Engineer: The target is an HTH gntR-type domain-containing protein from Bacillales: MKPIRKEKLSELIYENIVELIKGGEYEIDSKLPSENELAAYYKVSRAPVREAISKLISMGYVESSQGRGTYVKNISIADEMKEYTYGDFDKKELFDLLEMRTTLEVQSARLAAKRRTEGDLRKIEAALDEFKKITQNQRIIGMKADYDFHEAIVISTKNDFMIQTFSNLQSVHRDALEFSLKLNIGKPRKREMVYGEHAGVFEAIKDGDAEMASRRMEEHLFNMRRKLGDDRI

The starting minibinder is: DDDDDDDEEKDEALEEAIDAVIEKYGDDIDLVSDDDLEAFIAEVLAGFPPVDDEISDFYADLIMIYIYRRRRRRR

Computed backbone of the complex, before any changes:
């Protein structure tokens, strides 16, 4: 496969530059570093950088002007969400699945508050602490830490069918959850707000307050669905 | 032109690490924890003498972002 080795490297560079654009490192209308500067930065040769820039232009992330450089173009979150949903899942199917997840997890929080043991609380808290660490590292998405937190709550219901159902739903909406968490990369206040939502749910479960636990979980999940563009809620 | 040959060993190391991740996990890459993935990438890069610890850490970060976005498209 020697003729296509450089394709994977150019894709890696492309994806990394897209993340820098979305994270605000390269502002809209600002000038992207030159090929030579990017090659030095990524510690790679110029050829894969050149190919990555060509793809950035093709995909609409940047625009090149001869003799003037390459400039970042405006790409809205709505355009990203449309492409993501169209490519991986039907938008309605995704929102239907997230609605089912809301139903399950709101009840799970309620039941967990009533049924949790001290061991359950330690597991939920450990997942929350890991999510906090990930939230403080702006380069990491933290999807596993988020999943582990929600899973620990569902396990605390002591209902094997709820646990099994939660596990089955994971793979269907993984990319949407990942995208939602990624929207907060480079936005410390948004990431801190999401952490606060998780902490608020844990505190209600710890206090044994079933109604507060369910309400805080509902609000947390509604905030996520609203961020993803579900206008039915 | 002038530094392409010197960088070619680094390019190759990074490509081999990408290949190793894809070979090891294949279609199951979506199910691998970030910690396990990072540990495997570091192990593969440690097998390439031209890549020092600073470059290895940087390359691992680049691969993690690449894998993350690839996961997004595969579903």
């Amino acid at each position: 496969m020697k003729p296509i080795r450089k394709e994977k490297l150019s894709e890696l560079i492309y994806e990394n530059i897209v993340e820098l654009i979305k994270g605000g490192e390269y502002e809209i209308d600002s000038k992207l570093p030159s090929e030579n500067e990017l090659a030095a930065y990524y510690k790679v040769s110029r050829a894969p950088v050149r190919e990555a820039i060509s793809k950035l232009i093709s995909m609409g992330y940047v625009e090149s002007s001869q003799g003037r450089g390459t400039y970042v173009k405006n790409i809205s979150i709505a355009d990203e969400m449309k492409e993501y949903t169209y490519g991986d899942f039907d938008k309605k199917e995704l929102f239907d699945l997230l609605e089912m997840r809301t139903t399950l997890e709101v009840q799970s929080a309620r039941l967990a508050a009533k049924r949790r043991t001290e061991g359950d609380l330690r597991k939920i808290e450990a997942a929350l602490d890991e999510f906090k660490k990930i939230t403080q590292n702006q380069r990491i998405i933290g999807m596993k830490a988020d999943y582990d937190f929600h899973e620990a709550i569902v396990i605390s219901t002591k209902n094997d069918f709820m646990i099994q159902t939660f596990s089955n739903l994971q793979s269907v909406h993984r990319d949407a959850l990942e995208f939602s968490l990624k929207l907060n990369i480079g936005k410390p206040r948004k990431r801190e707000m999401v952490y606060g939502e998780h902490a608020g749910v844990f505190e209600a479960i710890k206090d044994g307050d079933a109604e507060m636990a369910s309400r805080r979980m509902e609000e947390h999940l509604f905030n996520m669905r609203r961020k993803l563009g579900d206008d039915r809620i | 032109d002038d530094d392409d040959d010197d960088d070619e060993e680094k390019d190759e190391a990074l490509e081999e690490a990408i290949d190793a991740v894809i070979e090891k996990y294949g279609d199951d890459i979506d199910l691998v924890s970030d910690d396990d993935l990072e540990a495997f990438i570091a192990e593969v890069l440690a097998g390439f003498p031209p890549v020092d610890d600073e470059i290895s850490d940087f390359y691992a970060d680049l691969i993690m972002i690449y894998i993350y976005r690839r996961r997004r498209r595969r579903r």

Analyst: All structures and rankings here come from prediction, with no affinity measured.

Engineer: What do Y59E and L62Y do in binder helix 3?

Analyst: The mutant ranks worse. Neither it nor the starting design docks reliably, so contacts cannot explain the difference.

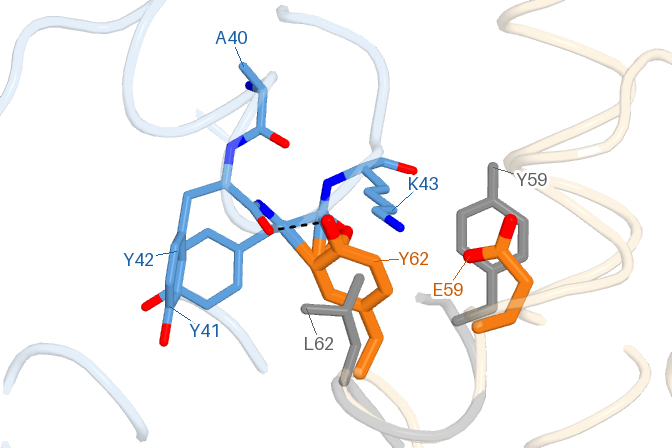
Y59E and L62Y with target Tyr41, Tyr42 and Lys43, showing old side chains in gray, new ones in orange and target residues in blue. Only one of the repeated predictions is pictured each time, with dashes for its possible hydrogen bonds; the text goes by what most predictions agree on, which may be fewer bonds.

Engineer: What about E12L in helix 1, with F58Y and R69L in helix 3?

Analyst: Predicted affinity decreases. Two charges give way to leucines and a ring gains a hydroxyl, but no dependable binding mode emerges.

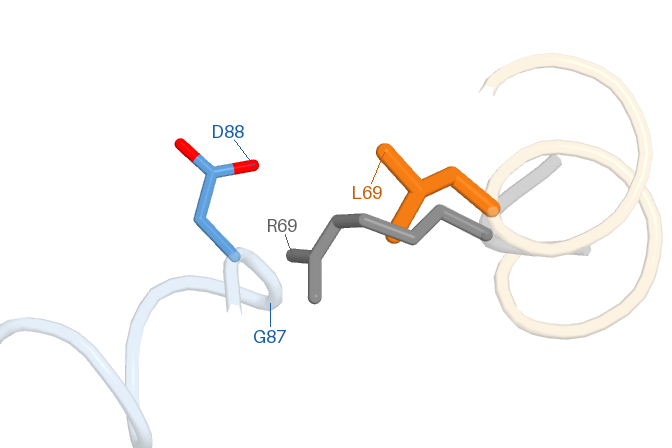
R69L with target Gly87 and Asp88.

Engineer: And F58I with R73Y, both in helix 3?

Analyst: That pair is computed to be unfavorable. One aromatic ring goes and another arrives, with the binder's placement still uncertain.

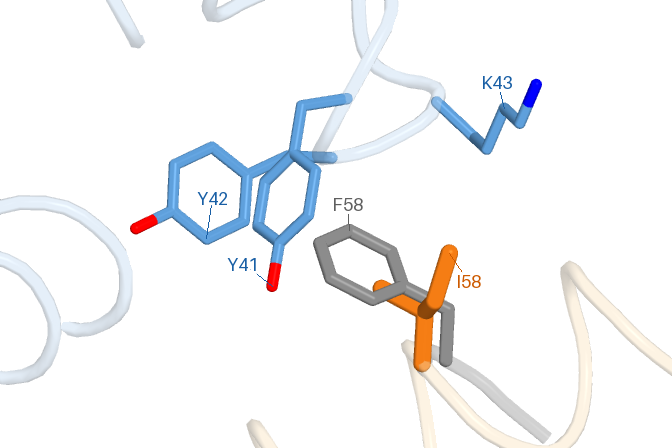
F58I with target Tyr41, Tyr42 and Lys43.

Engineer: How does L14E in helix 1 fare with S33R in a loop?

Analyst: It is a predicted loss. Both substitutions add charge, but there is no trustworthy interface to interpret.

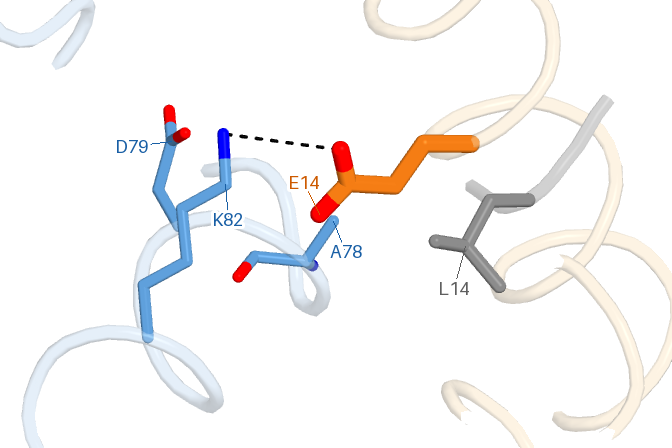
L14E with target Ala78, Asp79 and Lys82.

Engineer: What about I18N in helix 1, R71H in helix 3 and R75K at the tail?

Analyst: This ranks worse, and its docking is unresolved. The starting design remains the parent sequence.

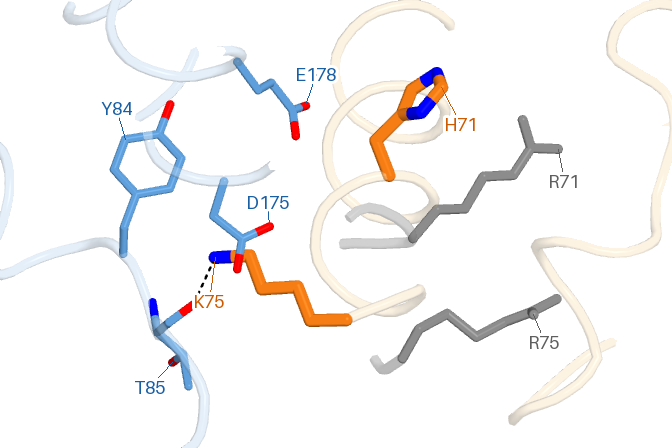
R71H and R75K with target Tyr84, Thr85, Asp175 and Glu178.

Engineer: And D2E, E43S and I65K, in helices 1, 2 and 3 respectively?

Analyst: Predicted affinity increases, and a credible pose appears. Binder Lys65 forms a salt bridge with target Glu19, which isoleucine could not do, while binder Glu2 and Ser43 make no lasting contact. The bridge is a plausible cause, though no mutant isolates it. All three carry forward into the parent sequence.

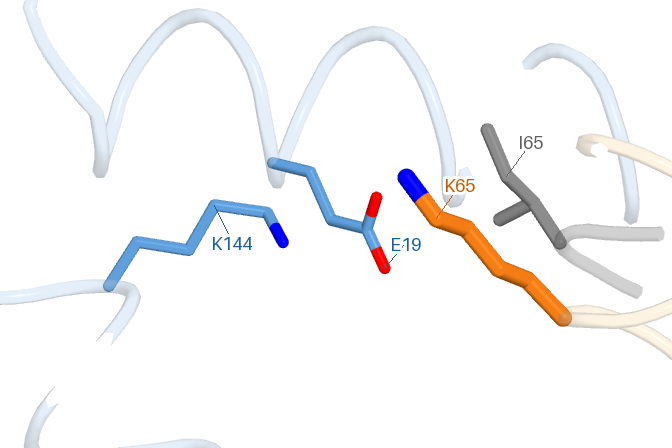
I65K with target Glu19 and Lys144.

Engineer: What happens with D30T in a loop, plus I55E and K65R in helix 3?

Analyst: They are predicted to weaken binding, so the parent sequence stays. Binder Thr30, like the aspartate, has no stable partner, and Arg65 keeps the bridge to target Glu19. Binder Glu55 lies against target Lys43 as the isoleucine does, but binder Glu54 loses its packing and salt bridge with that lysine. Binder Tyr59 also trades target Leu9 for Lys43. A nonpolar residue at 55 may better suit the lysine's hydrocarbon stem.

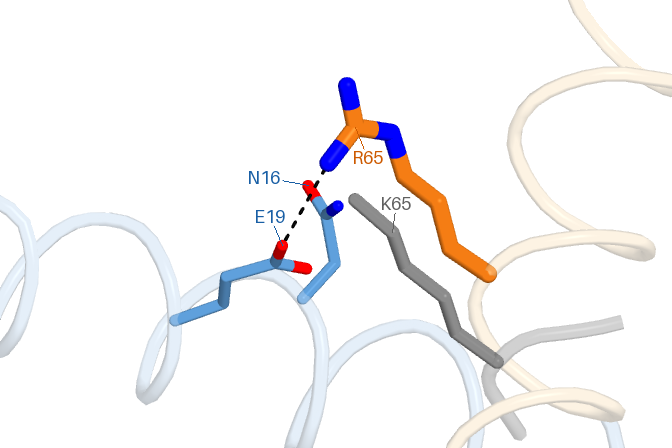
K65R with target Asn16 and Glu19.

Engineer: How about D7H in helix 1, E54W in helix 3 and R75Y at the tail?

Analyst: That mutant ranks far worse and is not kept. In the parent sequence, binder Asp7 rests on target Ser45, Glu54 pairs with target Lys43, and Arg75 has no steady partner. With rings at all three positions, reliable docking disappears. Losing the charge pair may contribute.

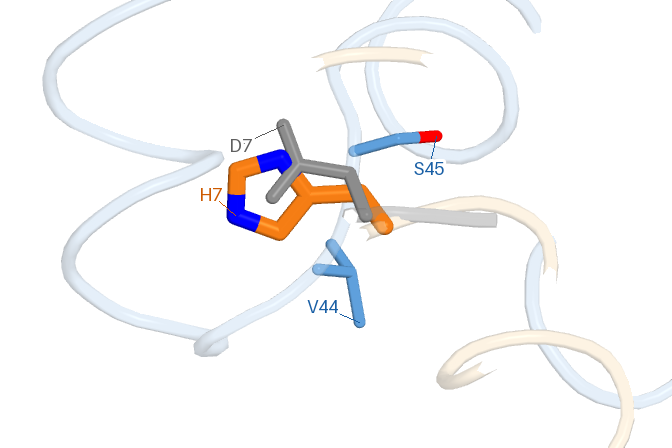
D7H with target Val44 and Ser45.

Engineer: What do D7L and E15L do in helix 1?

Analyst: They give a predicted gain, and both enter the parent sequence. Binder Leu7 covers target loop residues Lys43, Val44 and Ser45, where aspartate reaches only Ser45. Leu15 gives up glutamate's hydrogen bonds to the backbone of target Lys8 and Leu9, and packs against Arg5, Lys6 and Leu9. The binder shifts, losing some packing on target Lys8 and Pro48, while its Glu12 and Glu16 gain salt bridges to target Arg5. Leucine probably suits the nonpolar parts of these side chains, leaving neighboring acids to meet the charge.

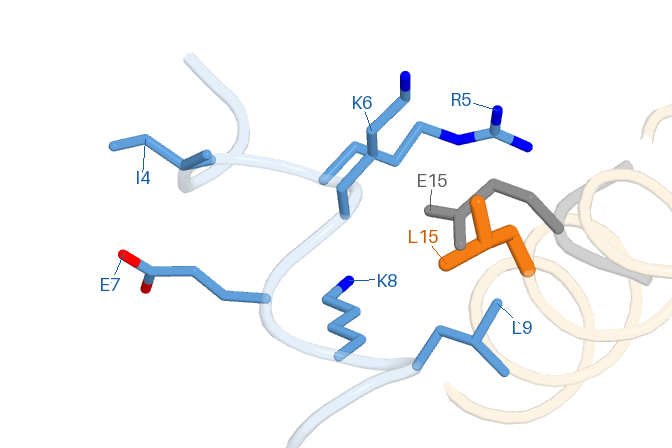
E15L with target Arg5, Lys6, Lys8 and Leu9.

Engineer: And D1G at the N-terminus with K10N in helix 1?

Analyst: The pair is computed to be favorable and carries forward. Binder position 1 has no persistent contact either way. Binder Lys10 only grazes target Lys43, whereas Asn10 hydrogen-bonds to its backbone. That bond, and removing a positive charge beside a lysine, are the likely reasons.

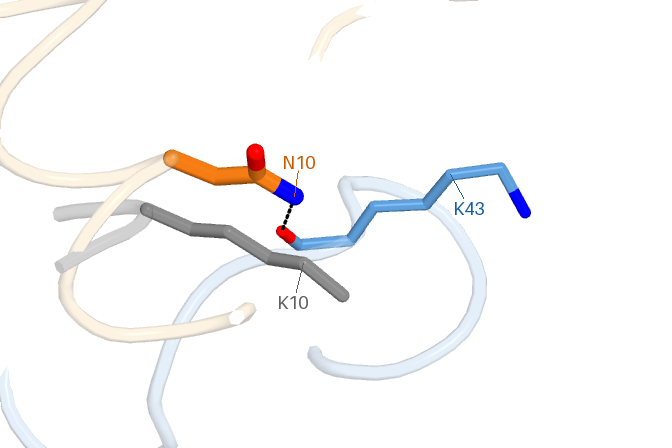
K10N with target Lys43.

Engineer: What about F58V and R73I in helix 3?

Analyst: Predicted affinity decreases sharply, so neither is kept. Binder Phe58 spans target Tyr41 and Tyr42, but the smaller valine reaches only Tyr42. Ile73 loses arginine's marginal contact with target Glu83. The pose moves, and despite new contacts from binder Glu54 and Tyr59, both Leu7 and Asn10 lose hold of target Lys43. The missing ring may be what unsettles the fit.

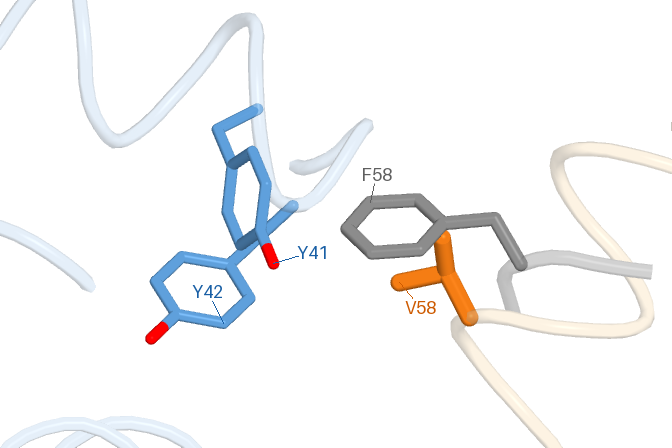
F58V with target Tyr41 and Tyr42.

Engineer: How do D11V in helix 1 and R72V in helix 3 compare?

Analyst: They rank worse than the parent sequence, which stands. Binder Asp11 hydrogen-bonds to both the side chain and backbone of target Ser45. Valine packs against target Leu9 and Val44 but cannot make those bonds, and a new one from binder Glu8 to Ser45 apparently does not compensate. Binder position 72 has no regular contact in either form.

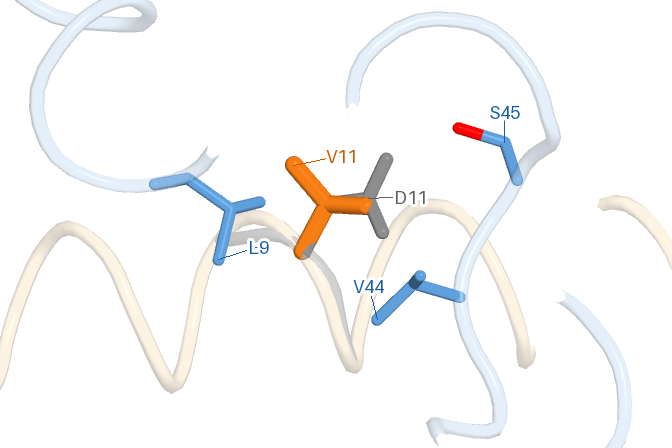
D11V with target Leu9, Val44 and Ser45.

Engineer: And L14F and L15I in helix 1, with R70Q in helix 3?

Analyst: This is a large predicted loss, and the parent sequence is unchanged. Binder Phe14 adds target Leu12 and Val44 to leucine's contact with Leu9, and Ile15 keeps the same partners. Neutral Gln70, however, loses arginine's salt bridges to target Glu11 and Glu15, although binder Arg73 picks up the latter. The lost bridges are a likely cost, but phenylalanine's bulk or isoleucine's branching could also matter.

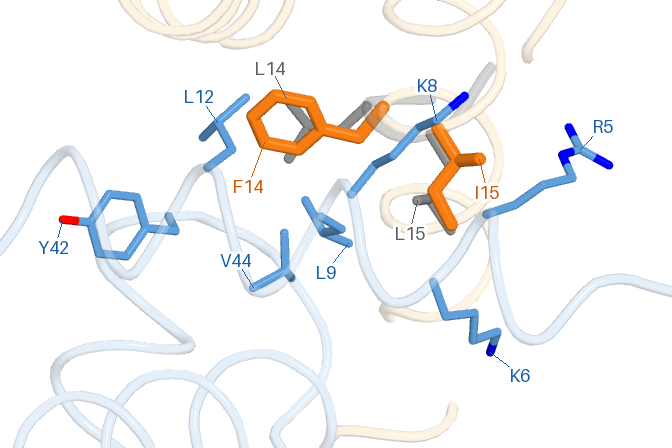
L14F and L15I with target Arg5, Lys6, Leu9, Leu12 and Val44.

Engineer: What about N10K and L15E in helix 1?

Analyst: These reversions are predicted to weaken binding greatly and are dropped. Binder Asn10's bond to target Lys43 and Leu15's packing on target Arg5, Lys6 and Leu9 give way to an uncertain pose. This suggests that at least one of the two matters alongside binder Leu7.

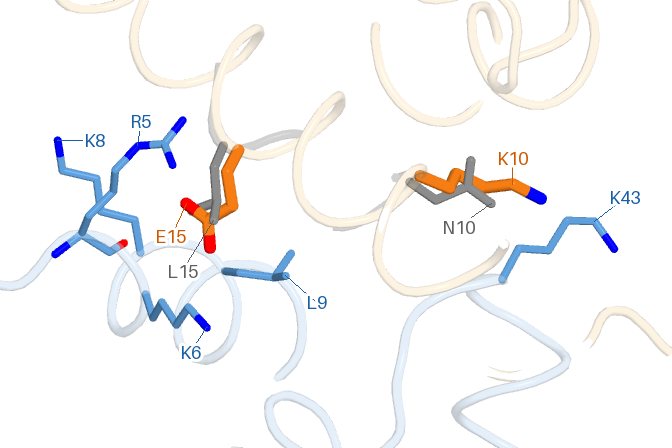
N10K and L15E with target Arg5, Lys6, Lys8, Leu9 and Lys43.

Engineer: And N10E, L14I and E16H, all in helix 1?

Analyst: The mutant ranks much worse. Binder Glu10 loses the backbone bond and only brushes target Lys43, so opposite charge appears to be no substitute for asparagine's amide. His16 loses the salt bridge to target Arg5, while Ile14 still meets target Leu9. The binder shifts, and its Tyr59 loses a hydrogen bond to the backbone of target Tyr42.

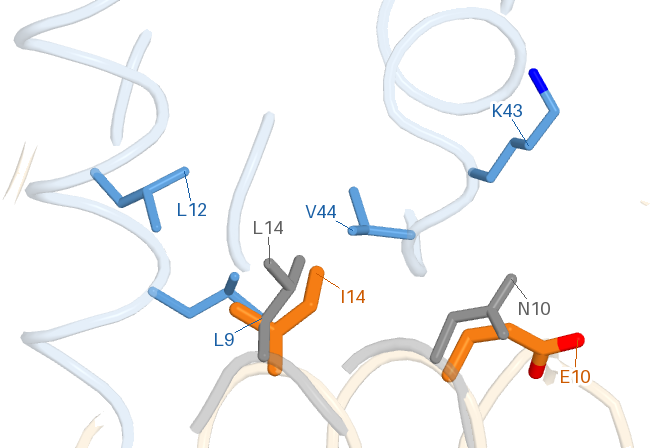
N10E and L14I with target Leu9, Leu12, Lys43 and Val44.

Engineer: Which design ranks best overall?

Analyst: The one carrying D1G, D2E, D7L, K10N, E15L, E43S and I65K, which ranks far above the start and has a confidently predicted interface: GEDDDDLEENDEALLEAIDAVIEKYGDDIDLVSDDDLEAFIASVLAGFPPVDDEISDFYADLIMKYIYRRRRRRR

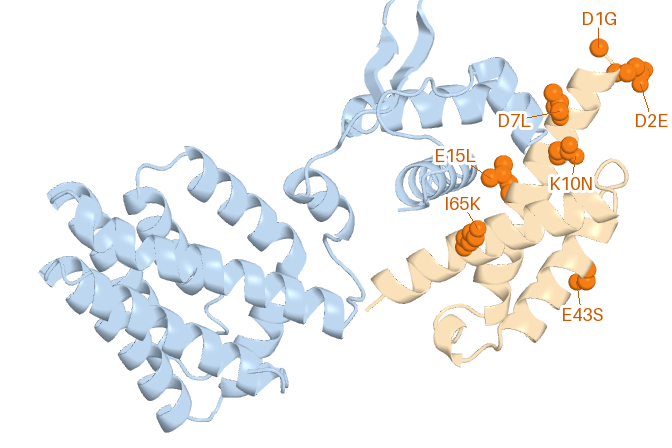
The final complex, with the target in pale blue, the binder in pale orange and side chains that differ from the start as orange spheres.

Engineer: What does this target want from a binder?

Analyst: The predictions favor two helices with nonpolar packing bordered by matched charges, though every mutant combines substitutions, so individual roles are inferred.

On binder helix 1, they favor leucine at 7 against the target's Lys43–Ser45 loop, leucines at 14 and 15 against target Leu9, and Ile18 against target Leu12. Binder Asn10 and Asp11 supply hydrogen bonds to that loop, while acids at 12, 16 and 19 meet target Arg5, the last also reaching Lys8.

On binder helix 3, they favor Ile55 against target Lys43, an aromatic ring at 58 across target Tyr41 and Tyr42, and Tyr59 bonding to the nearby backbone. Binder Leu62 and Tyr66 cover target Leu12. Positive side chains belong at 65, facing target Glu19, and at 70, facing target Glu11 and Glu15.

They disfavor combinations that shrink binder Phe58, put a charge at 10, remove the hydrogen bonding at 11, or neutralize 16 or 70. Extra nonpolar contact does not appear to repay the loss of those polar pairings.